# Mutating a minibinder against a Paracoccus tail fiber assembly protein

The target was the tail fiber assembly protein from Paracoccus sp. MBLB3053, or possibly one domain of it.

Target sequence: MDEEEEAALLAEEARLAELLMQGTPNPVLHYAVIAPDGHSILQTGTCPADMVELQGGALFSLEAPGDVTDGTHYWDGEAFTAYPVRPGPWAAFDFEAGAWTDPRSEADLAAERAEAFTILRIARDRRLAACDWTQVPDNALSEVEREAWRVYRQALRDVPEMTTDPTSPSWPVPPAS

Starting binder sequence: MDVEISVTDPEGRSAEVDEEEAERIARYEARRMAREAGEREALDRLRAELREELLAAARGASAVRLEGPPPIWLNFRRR

In silico complex, binder last:
């Protein structure tokens, strides 16, 4: 920036400061816009006090504490209330009860479990493929090493049957090469 | 369309401005931002945002935070 540009910026800064020196009080506040459900927070931000009620358009908008965000609080009709700890990504919040619920049906849970086993079997098959070279007759393994790989590969094939929680499988350790 | 415009600083002082003054203030903020980034690009972005906010104010109200040092708010509301 050259000297002429800097002088122009300082002049404009002084002009803005003089304008605002004659301004009226209008403190900058944190606000929250309440979603159409009447409880969840659609957005938060900062704006001058006289703009707070206008931020939501037709939606209810009000001053909020600075720690209130859409992820931390909801509007209970009288106050911003912190969400309790969420038990899992599946949880749905009941605003009247102030509590997380489990909306998943028995069928939903069965489908989730079936998908988790599908993913588990893909991961097992990839581990088997990674050691397919050990099963080629012309490999350089000793008989002791070949037996260790056969044991490992059988343990891999057993993983789906032996797994209770398919999202946390116990993988066998491959033999030392 | 009849839009009220004001400017607010971080100390919470507000003054009413007309469209010419609002654009002058936006140009000032763009020049301040350009000290930190590309001047032409910053100015073009602010000009586009200002025009969008004027159009939005025709349907309601909005407050635009301009991130210059210091930050300021340009506030648009329909009469």
């Amino acid at each position: 920036m050259d000297e002429e540009e800097e002088a122009a910026l300082l002049a404009e800064e002084a002009r803005l400061a003089e304008l605002l020196m004659q301004g009226t009080p209008n403190p900058v506040l944190h606000y929250a816009v309440i979603a159409p459900d009447g409880h969840s927070i659609l957005q938060t931000g900062t704006c001058p006090a006289d703009m707070v009620e206008l931020q939501g358009g037709a939606l209810f908008s009000l001053e909020a504490p600075g720690d209130v965000t859409d992820g931390t609080h909801y509007w209970d009709g009288e106050a911003f209330t912190a969400y309790p700890v969420r038990p899992g990504p599946w949880a749905a919040f009941d605003f009247e009860a102030g509590a997380w619920t489990d909306p998943r049906s028995e069928a939903d849970l069965a489908a989730e479990r079936a998908e988790a086993f599908t993913i588990l079997r893909i991961a097992r098959d990839r581990r088997l493929a990674a050691c397919d070279w050990t099963q080629v007759p012309d490999n350089a393994l000793s008989e002791v090493e070949r037996e260790a790989w056969r044991v490992y590969r059988q343990a891999l094939r057993d993983v789906p049957e032996m797994t209770t929680d398919p999202t946390s499988p116990s993988w066998p350790v491959p033999p030392a090469s | 369309m009849d839009v009220e415009i004001s400017v607010t600083d971080p100390e919470g002082r507000s003054a009413e401005v007309d469209e010419e003054e609002a654009e002058r203030i936006a140009r000032y903020e763009a020049r301040r931002m350009a000290r930190e980034a590309g001047e032409r690009e910053a100015l073009d972005r602010l000009r586009a945002e200002l025009r969008e906010e004027l159009l939005a104010a025709a349907r309601g109200a909005s407050a635009v935070r301009l991130e210059g040092p210091p930050p300021i708010w340009l506030n648009f509301r329909r009469r």

Every structure and outcome described here was computed, and no binding was measured.

## G12L

The G12L mutation was predicted to be severely damaging. Gly12, in the binder's second strand, had formed a backbone-to-backbone hydrogen bond with target Asn26, and the mutant could not be placed reliably on the target. That bond needs no side chain, so leucine may have crowded the site or disturbed the backbone shape.

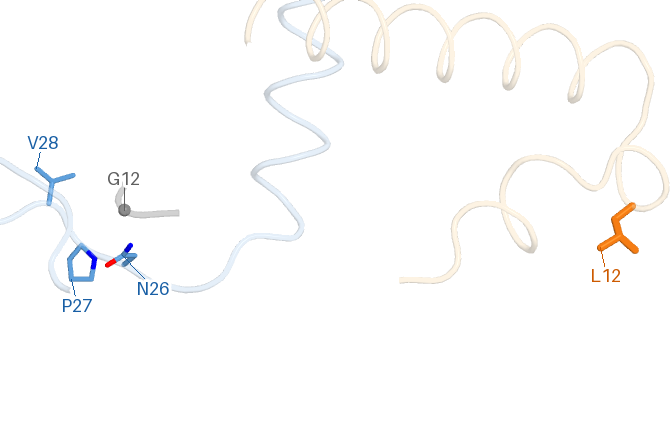
G12L overlaid on the parent's pose near target Asn26, Pro27 and Val28, with the old side chain gray, the new one orange and target residues blue. In every panel, a dashed line is a polar contact in that particular model; the text counts only contacts that most of the models share.

## G12A

With G12A, predicted affinity was far lower than the parent's. The backbone link to target Asn26 again gave way to an uncertain placement. Alanine adds only a methyl group, which suggested that the site had almost no room or needed a backbone conformation that glycine adopts most easily.

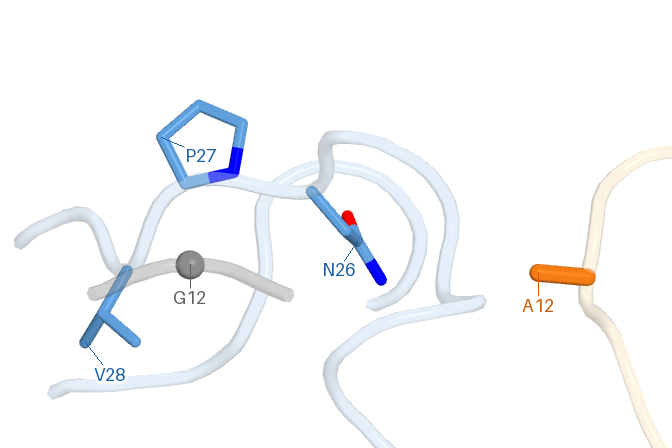
G12A overlaid on the parent's pose beside target Asn26, Pro27 and Val28.

## S14Y

S14Y lowered predicted affinity sharply. Binder Ser14, also in the second strand, had joined its backbone to that of target Thr24 while hydrogen bonding to and resting against Asn26. The mutant had no dependable binding position. Tyrosine keeps a hydroxyl but carries it beyond a large ring, probably too far out to serve the same partner.

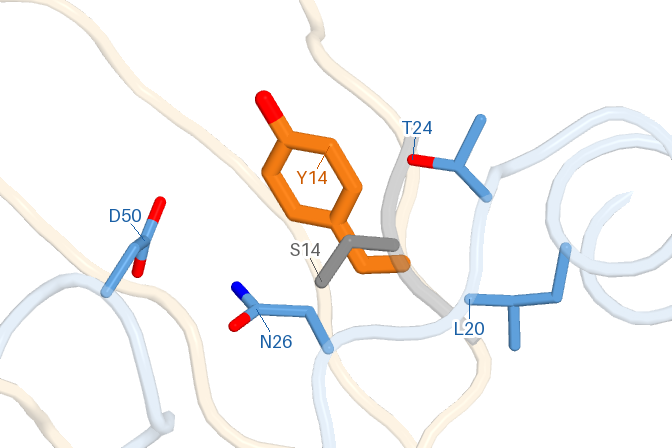
S14Y with target Leu20, Thr24, Asn26 and Asp50.

## S62L

The S62L mutant had lower predicted affinity. Ser62, in a binder loop, had only grazed target Met51 and Gln55, whereas leucine lay against Leu54. Pairing leucines usually looks attractive, and the contacts did not explain the loss. An added hydrophobic contact does not guarantee a better design.

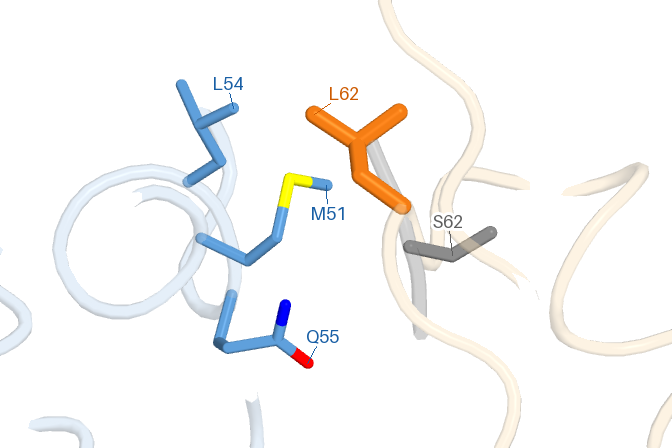
S62L with target Met51, Leu54 and Gln55.

## R65E

Reversing a charge in the binder's third strand, R65E was predicted to be damaging. Arginine and glutamate both just brushed target Thr46, so direct contacts offered no explanation. The target is rich in acidic residues, and longer-range repulsion was one possible cause.

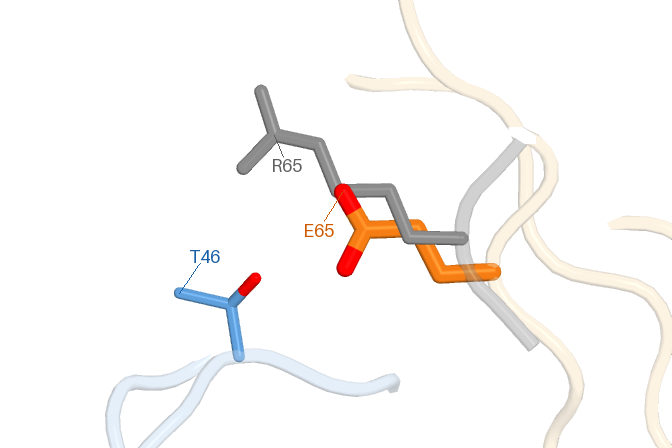
R65E beside target Thr46.

## N75Y

Predicted affinity fell steeply with N75Y. Asn75, in the binder's fourth strand, had nestled against target Pro48 and Met51, and the mutant yielded no trustworthy complex. Aromatic rings often suit proline and methionine, but this space may have been too tight for one.

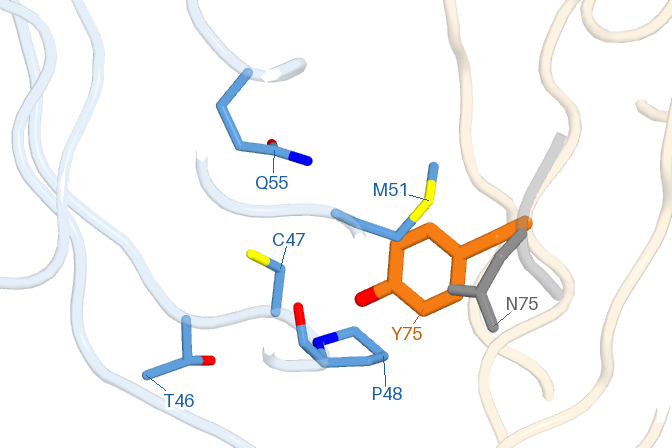
N75Y with target Thr46, Cys47, Pro48, Met51 and Gln55.

## D9E

D9E was predicted to be highly damaging. Asp9, in the binder's first strand, had leaned on target Leu20, while the mutant's position on the target was unresolved. Glutamate keeps the charge and adds one methylene, so the length or geometry of the side chain seemed to matter.

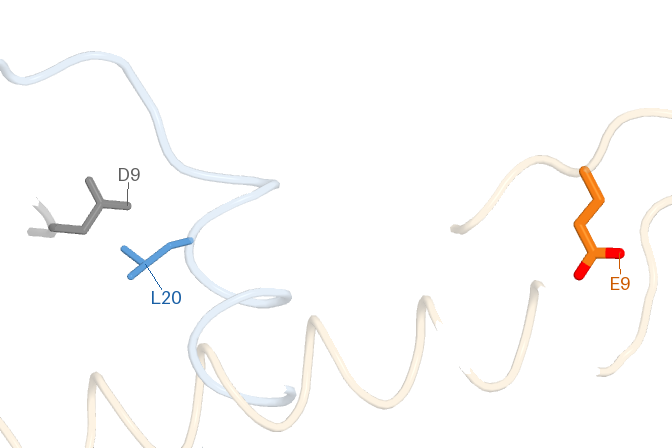
D9E overlaid on the parent's pose next to target Leu20.

## T8S

For T8S, predicted affinity was much lower. Binder Thr8, in the first strand, had sat against target Pro48, and with serine no reliable arrangement emerged. Serine lacks threonine's methyl group and favors strands less, so the mutation may have cost both packing and local stability.

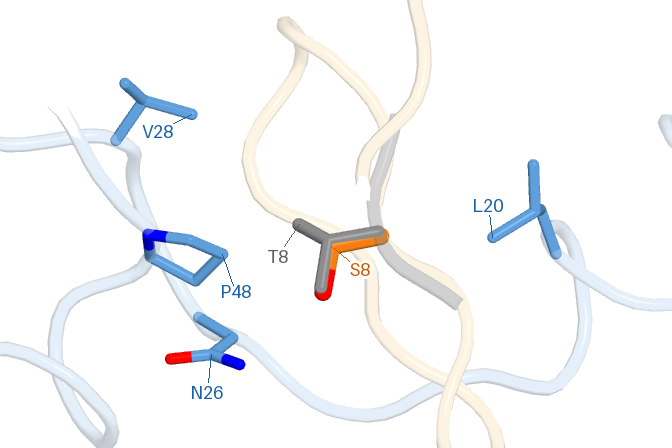
T8S with target Leu20, Asn26, Val28 and Pro48.

## V17T/R35Q

Together, V17T/R35Q gave far lower predicted affinity. Val17, in a binder loop, had made marginal contact with target Leu19, and Arg35, in the binder's first helix, had touched target Met1. The mutant could not be docked with any certainty. One mutation added polarity near a leucine and the other removed a positive charge, but their effects could not be separated.

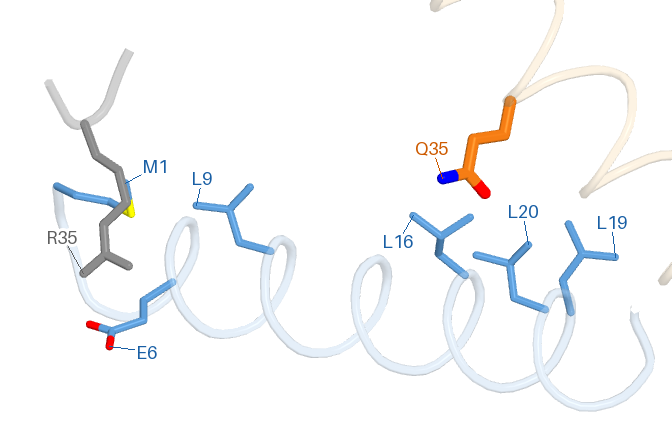
R35Q overlaid on the parent's pose, with target Met1, Glu6, Leu9, Leu16, Leu19 and Leu20.

## S14A

S14A was predicted to be very damaging, and it left the binder without a well-defined position. Alanine could in principle keep the backbone bond to target Thr24, but it has no hydroxyl to offer Asn26. Taken with S14Y, this suggested a need for a small side chain that can hydrogen bond at short range.

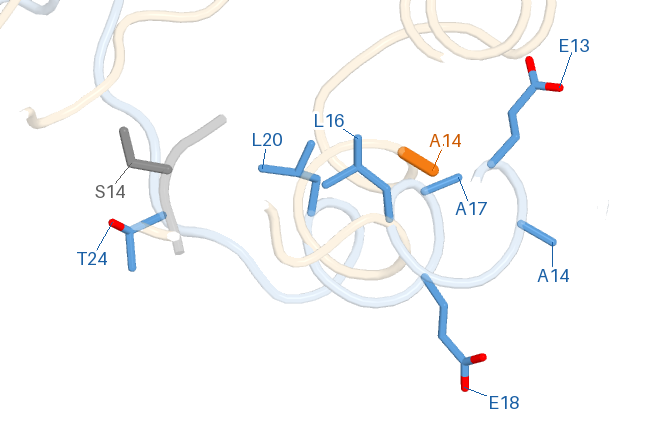
S14A with target Glu13, Ala14, Leu16, Ala17, Glu18, Leu20 and Thr24.

## E39R

The E39R mutation reduced predicted affinity. Neither side chain at this binder loop position made lasting contact with the target, so the contacts left the result unexplained. Adding positive charge against an acidic target was evidently no general recipe.

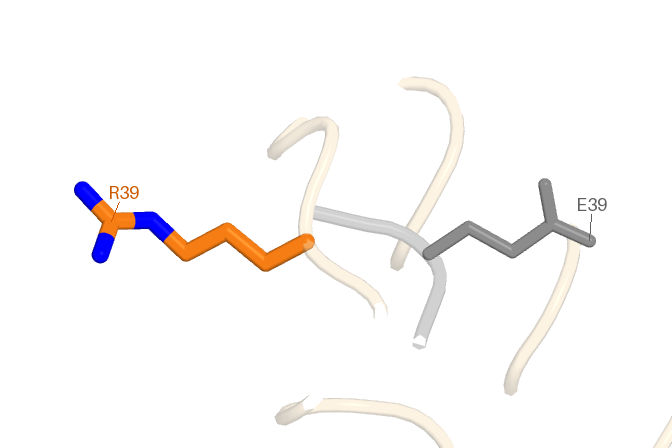
E39R with the parent overlaid on the mutant's pose and no target residue near enough to draw.

## G12S

With G12S, predicted affinity dropped far below the parent's. Once again, a complex with a backbone bond from binder Gly12 to target Asn26 was replaced by an unreliable one. Large, small and polar replacements had all fared alike, pointing to a need for glycine itself.

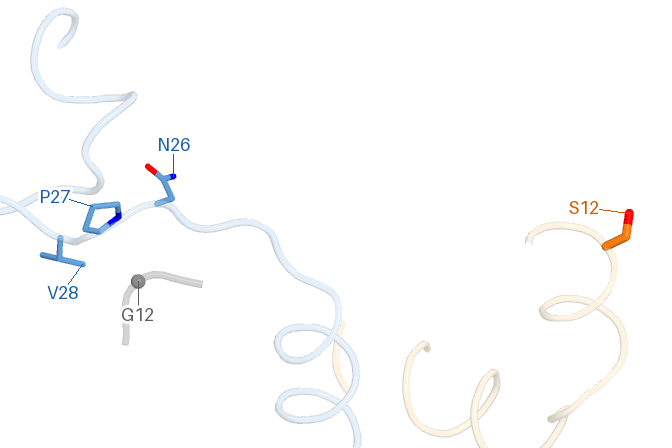
G12S overlaid on the parent's pose near target Asn26, Pro27 and Val28.

## A15V

A15V was predicted to be advantageous. Like alanine, valine at this position in the binder's second strand rested on target Leu19. Elsewhere, binder Val7 gained contact with target Leu20, Arg13 with Gly23, and Glu21 with Leu19, while binder Arg24 stopped packing against target Glu12. Valine favors strands and offers more nonpolar surface, so it plausibly steadied the strand against the target's leucines. This mutant became the parent sequence.

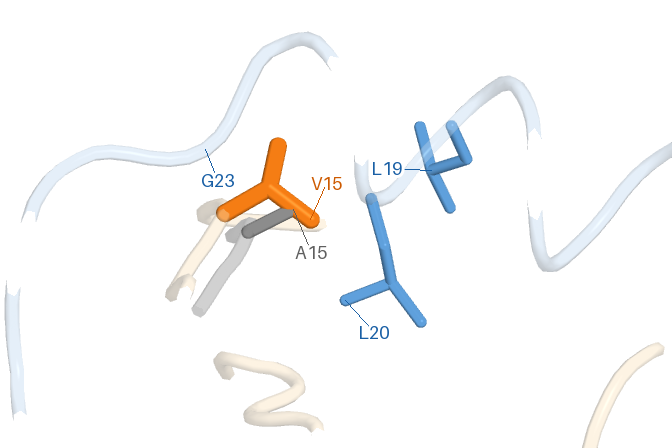
A15V with target Leu19, Leu20 and Gly23.

## S6T

Added to the new parent, S6T was predicted to be tolerated, with essentially no change. Neither serine nor threonine at this first-strand position held a contact with the target. Binder Trp73 gained a hydrogen bond to target Thr46 and binder Arg77 reached target Met51, but these brought no net benefit, and the mutation was not kept.

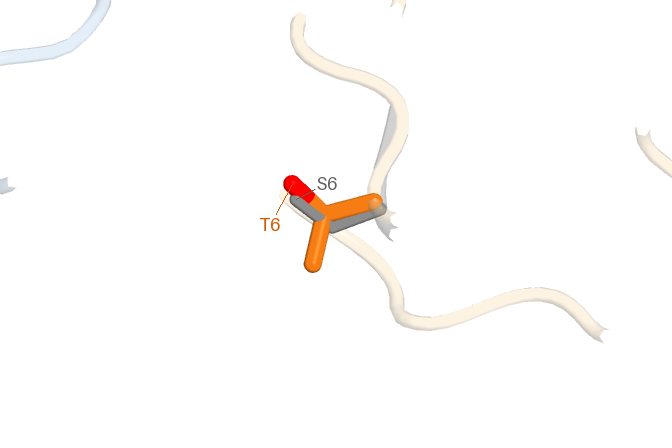
S6T, with no target residue near enough to draw.

## R27E/Y28F

Predicted affinity was higher with R27E/Y28F, both in the binder's first helix. Position 27 had no persistent target contact before or after. Tyr28 had lain across target Leu9, Glu12, Glu13 and Leu16, whereas Phe28 met Ala8 and Glu12.

Other contacts shifted too. Binder Val15 reached target Leu20, and binder Arg24 settled back against target Glu12. Binder Glu21 left target Leu19 and came near the like-charged Glu12, while binder Arg31 lost target Leu9 and binder Arg32 lost a salt bridge to target Glu13. Removing the hydroxyl may have let the ring seat differently, but neither mutation could be credited alone. Both entered the parent sequence.

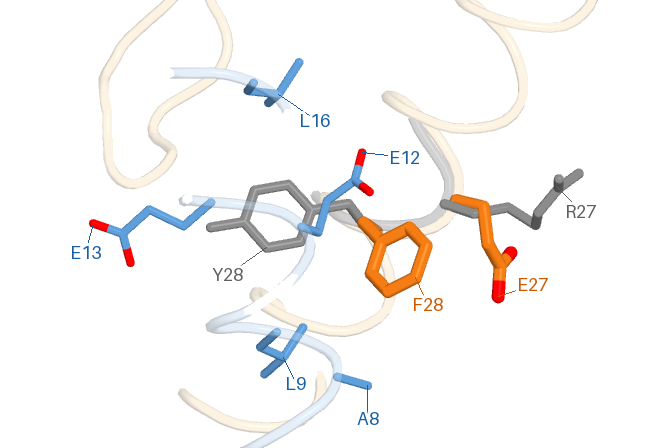
R27E/Y28F with target Ala8, Leu9, Glu12, Glu13 and Leu16.

## A63W

The A63W mutant showed a large fall in predicted affinity. Tryptophan, like alanine, touched target Met51 from the binder's third strand. However, binder Trp73 lost both its packing and its backbone hydrogen bond to target Thr46, and binder Asn75 lost target Pro48. A new hydrogen bond from binder Thr8 to target Asn26 and a contact from binder Pro70 to target Leu16 did not compensate. The bulky ring probably pried the neighboring strand away from the target.

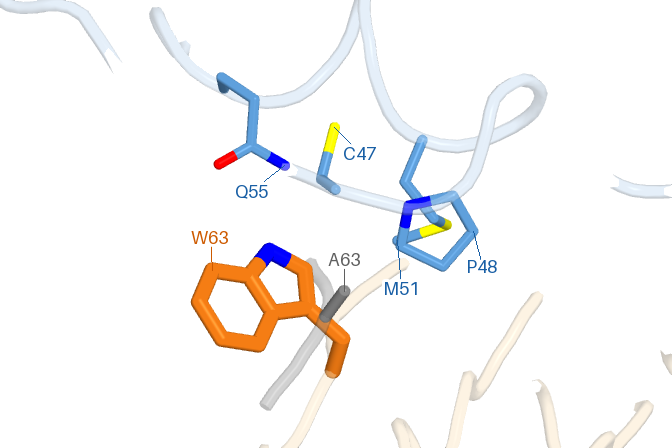
A63W with target Cys47, Pro48, Met51 and Gln55.

## E29V

E29V raised predicted affinity. Neither residue at this position in the binder's first helix stayed in touch with the target, so any effect was probably indirect. Binder Phe28 traded target Ala8 for Glu13 and Leu16, and the backbone of binder Ala63 gained a hydrogen bond to target Gln55. Binder Glu21 moved away from target Glu12, though binder Val7 lost target Leu20. Removing a negative charge may have eased repulsion or adjusted how the helix sat. The mutation joined the parent sequence.

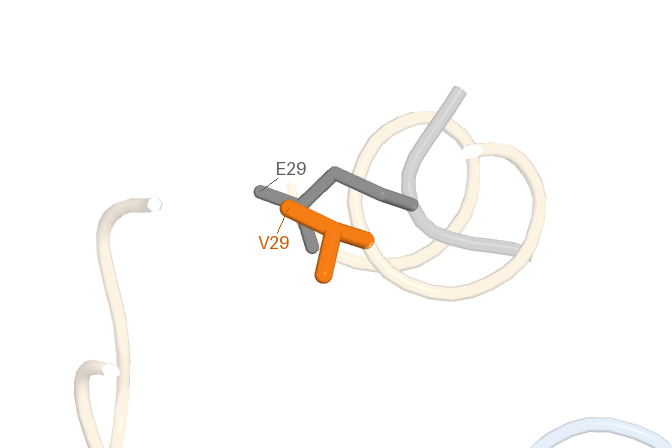
E29V, with no target residue near enough to draw.

## R35F

R35F was predicted to be tolerated, leaving the design about level with its parent. In that parent, binder Arg35 formed a salt bridge with target Glu6 and touched Leu9. Phenylalanine instead spread over target Asp2, Glu5, Glu6 and Leu9, and binder Ile72 gained contact with target Leu16. Broader packing may have offset the lost charge pair. The parent sequence kept arginine.

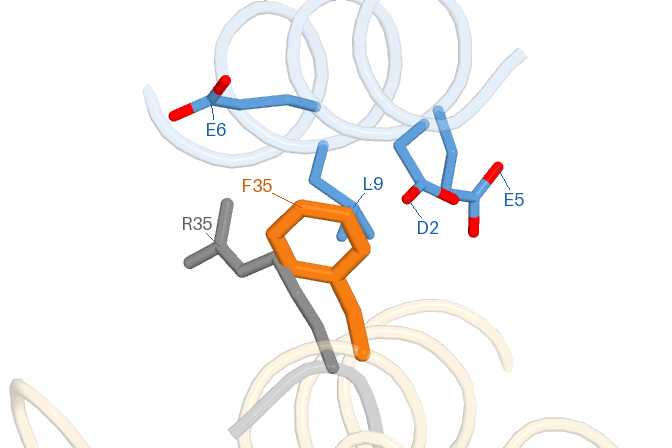
R35F with target Asp2, Glu5, Glu6 and Leu9.

## The resulting design

The best design carried A15V/R27E/Y28F/E29V. Its predicted affinity was far higher than that of the starting binder, and its interface was modelled with confidence.

Final binder sequence: MDVEISVTDPEGRSVEVDEEEAERIAEFVARRMAREAGEREALDRLRAELREELLAAARGASAVRLEGPPPIWLNFRRR

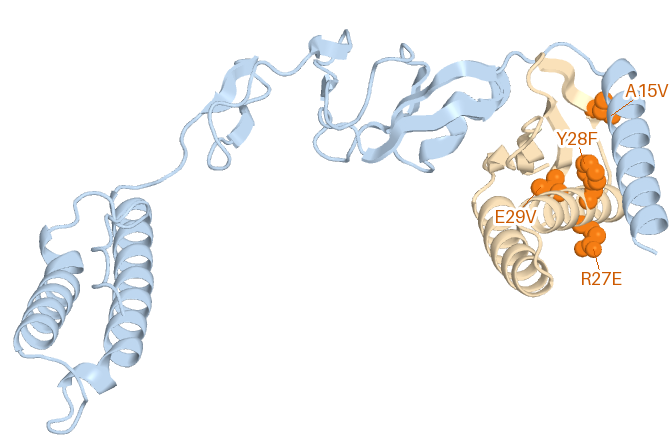
The whole final complex, with the target pale blue, the binder pale orange and side chains that differ from the start as orange spheres.

## What the predictions favored against this target

At the target loop around Thr24 and Asn26, the predictions favored backbone pairing with small binder residues: glycine at 12 and serine at 14. Nearby, they favored keeping binder Thr8 against target Pro48 and binder Asp9 against target Leu20, where even conservative replacements were very costly.

Along the target's long helix, they favored nonpolar side chains facing the leucines. Binder Val15 covered Leu19 and Leu20, Ile25 met Leu16, and Phe28 spanned Leu9 to Leu16, although Phe28 arrived only together with Glu27. Salt bridges lined this patch, joining binder Glu21, Arg24, Arg31 and Arg35 to target Arg15, Glu12, Glu5 and Glu6, respectively. Only the last was tested, and phenylalanine served about as well. Just outside the contact surface, valine was preferred to glutamate at binder position 29.

Around target Thr46 to Gln55, the modelled interface rested on binder Trp73 and Arg77, both untested and both hydrogen bonded to the target backbone, and on compact Ala63 and Asn75. The predictions argued against large rings at binder positions 14, 63 and 75, leucine at 62, the charge reversals at 39 and 65, and every replacement tried for Gly12. Overall, they favored preserving the close-fitting strands while making modest nonpolar changes facing the target's helix.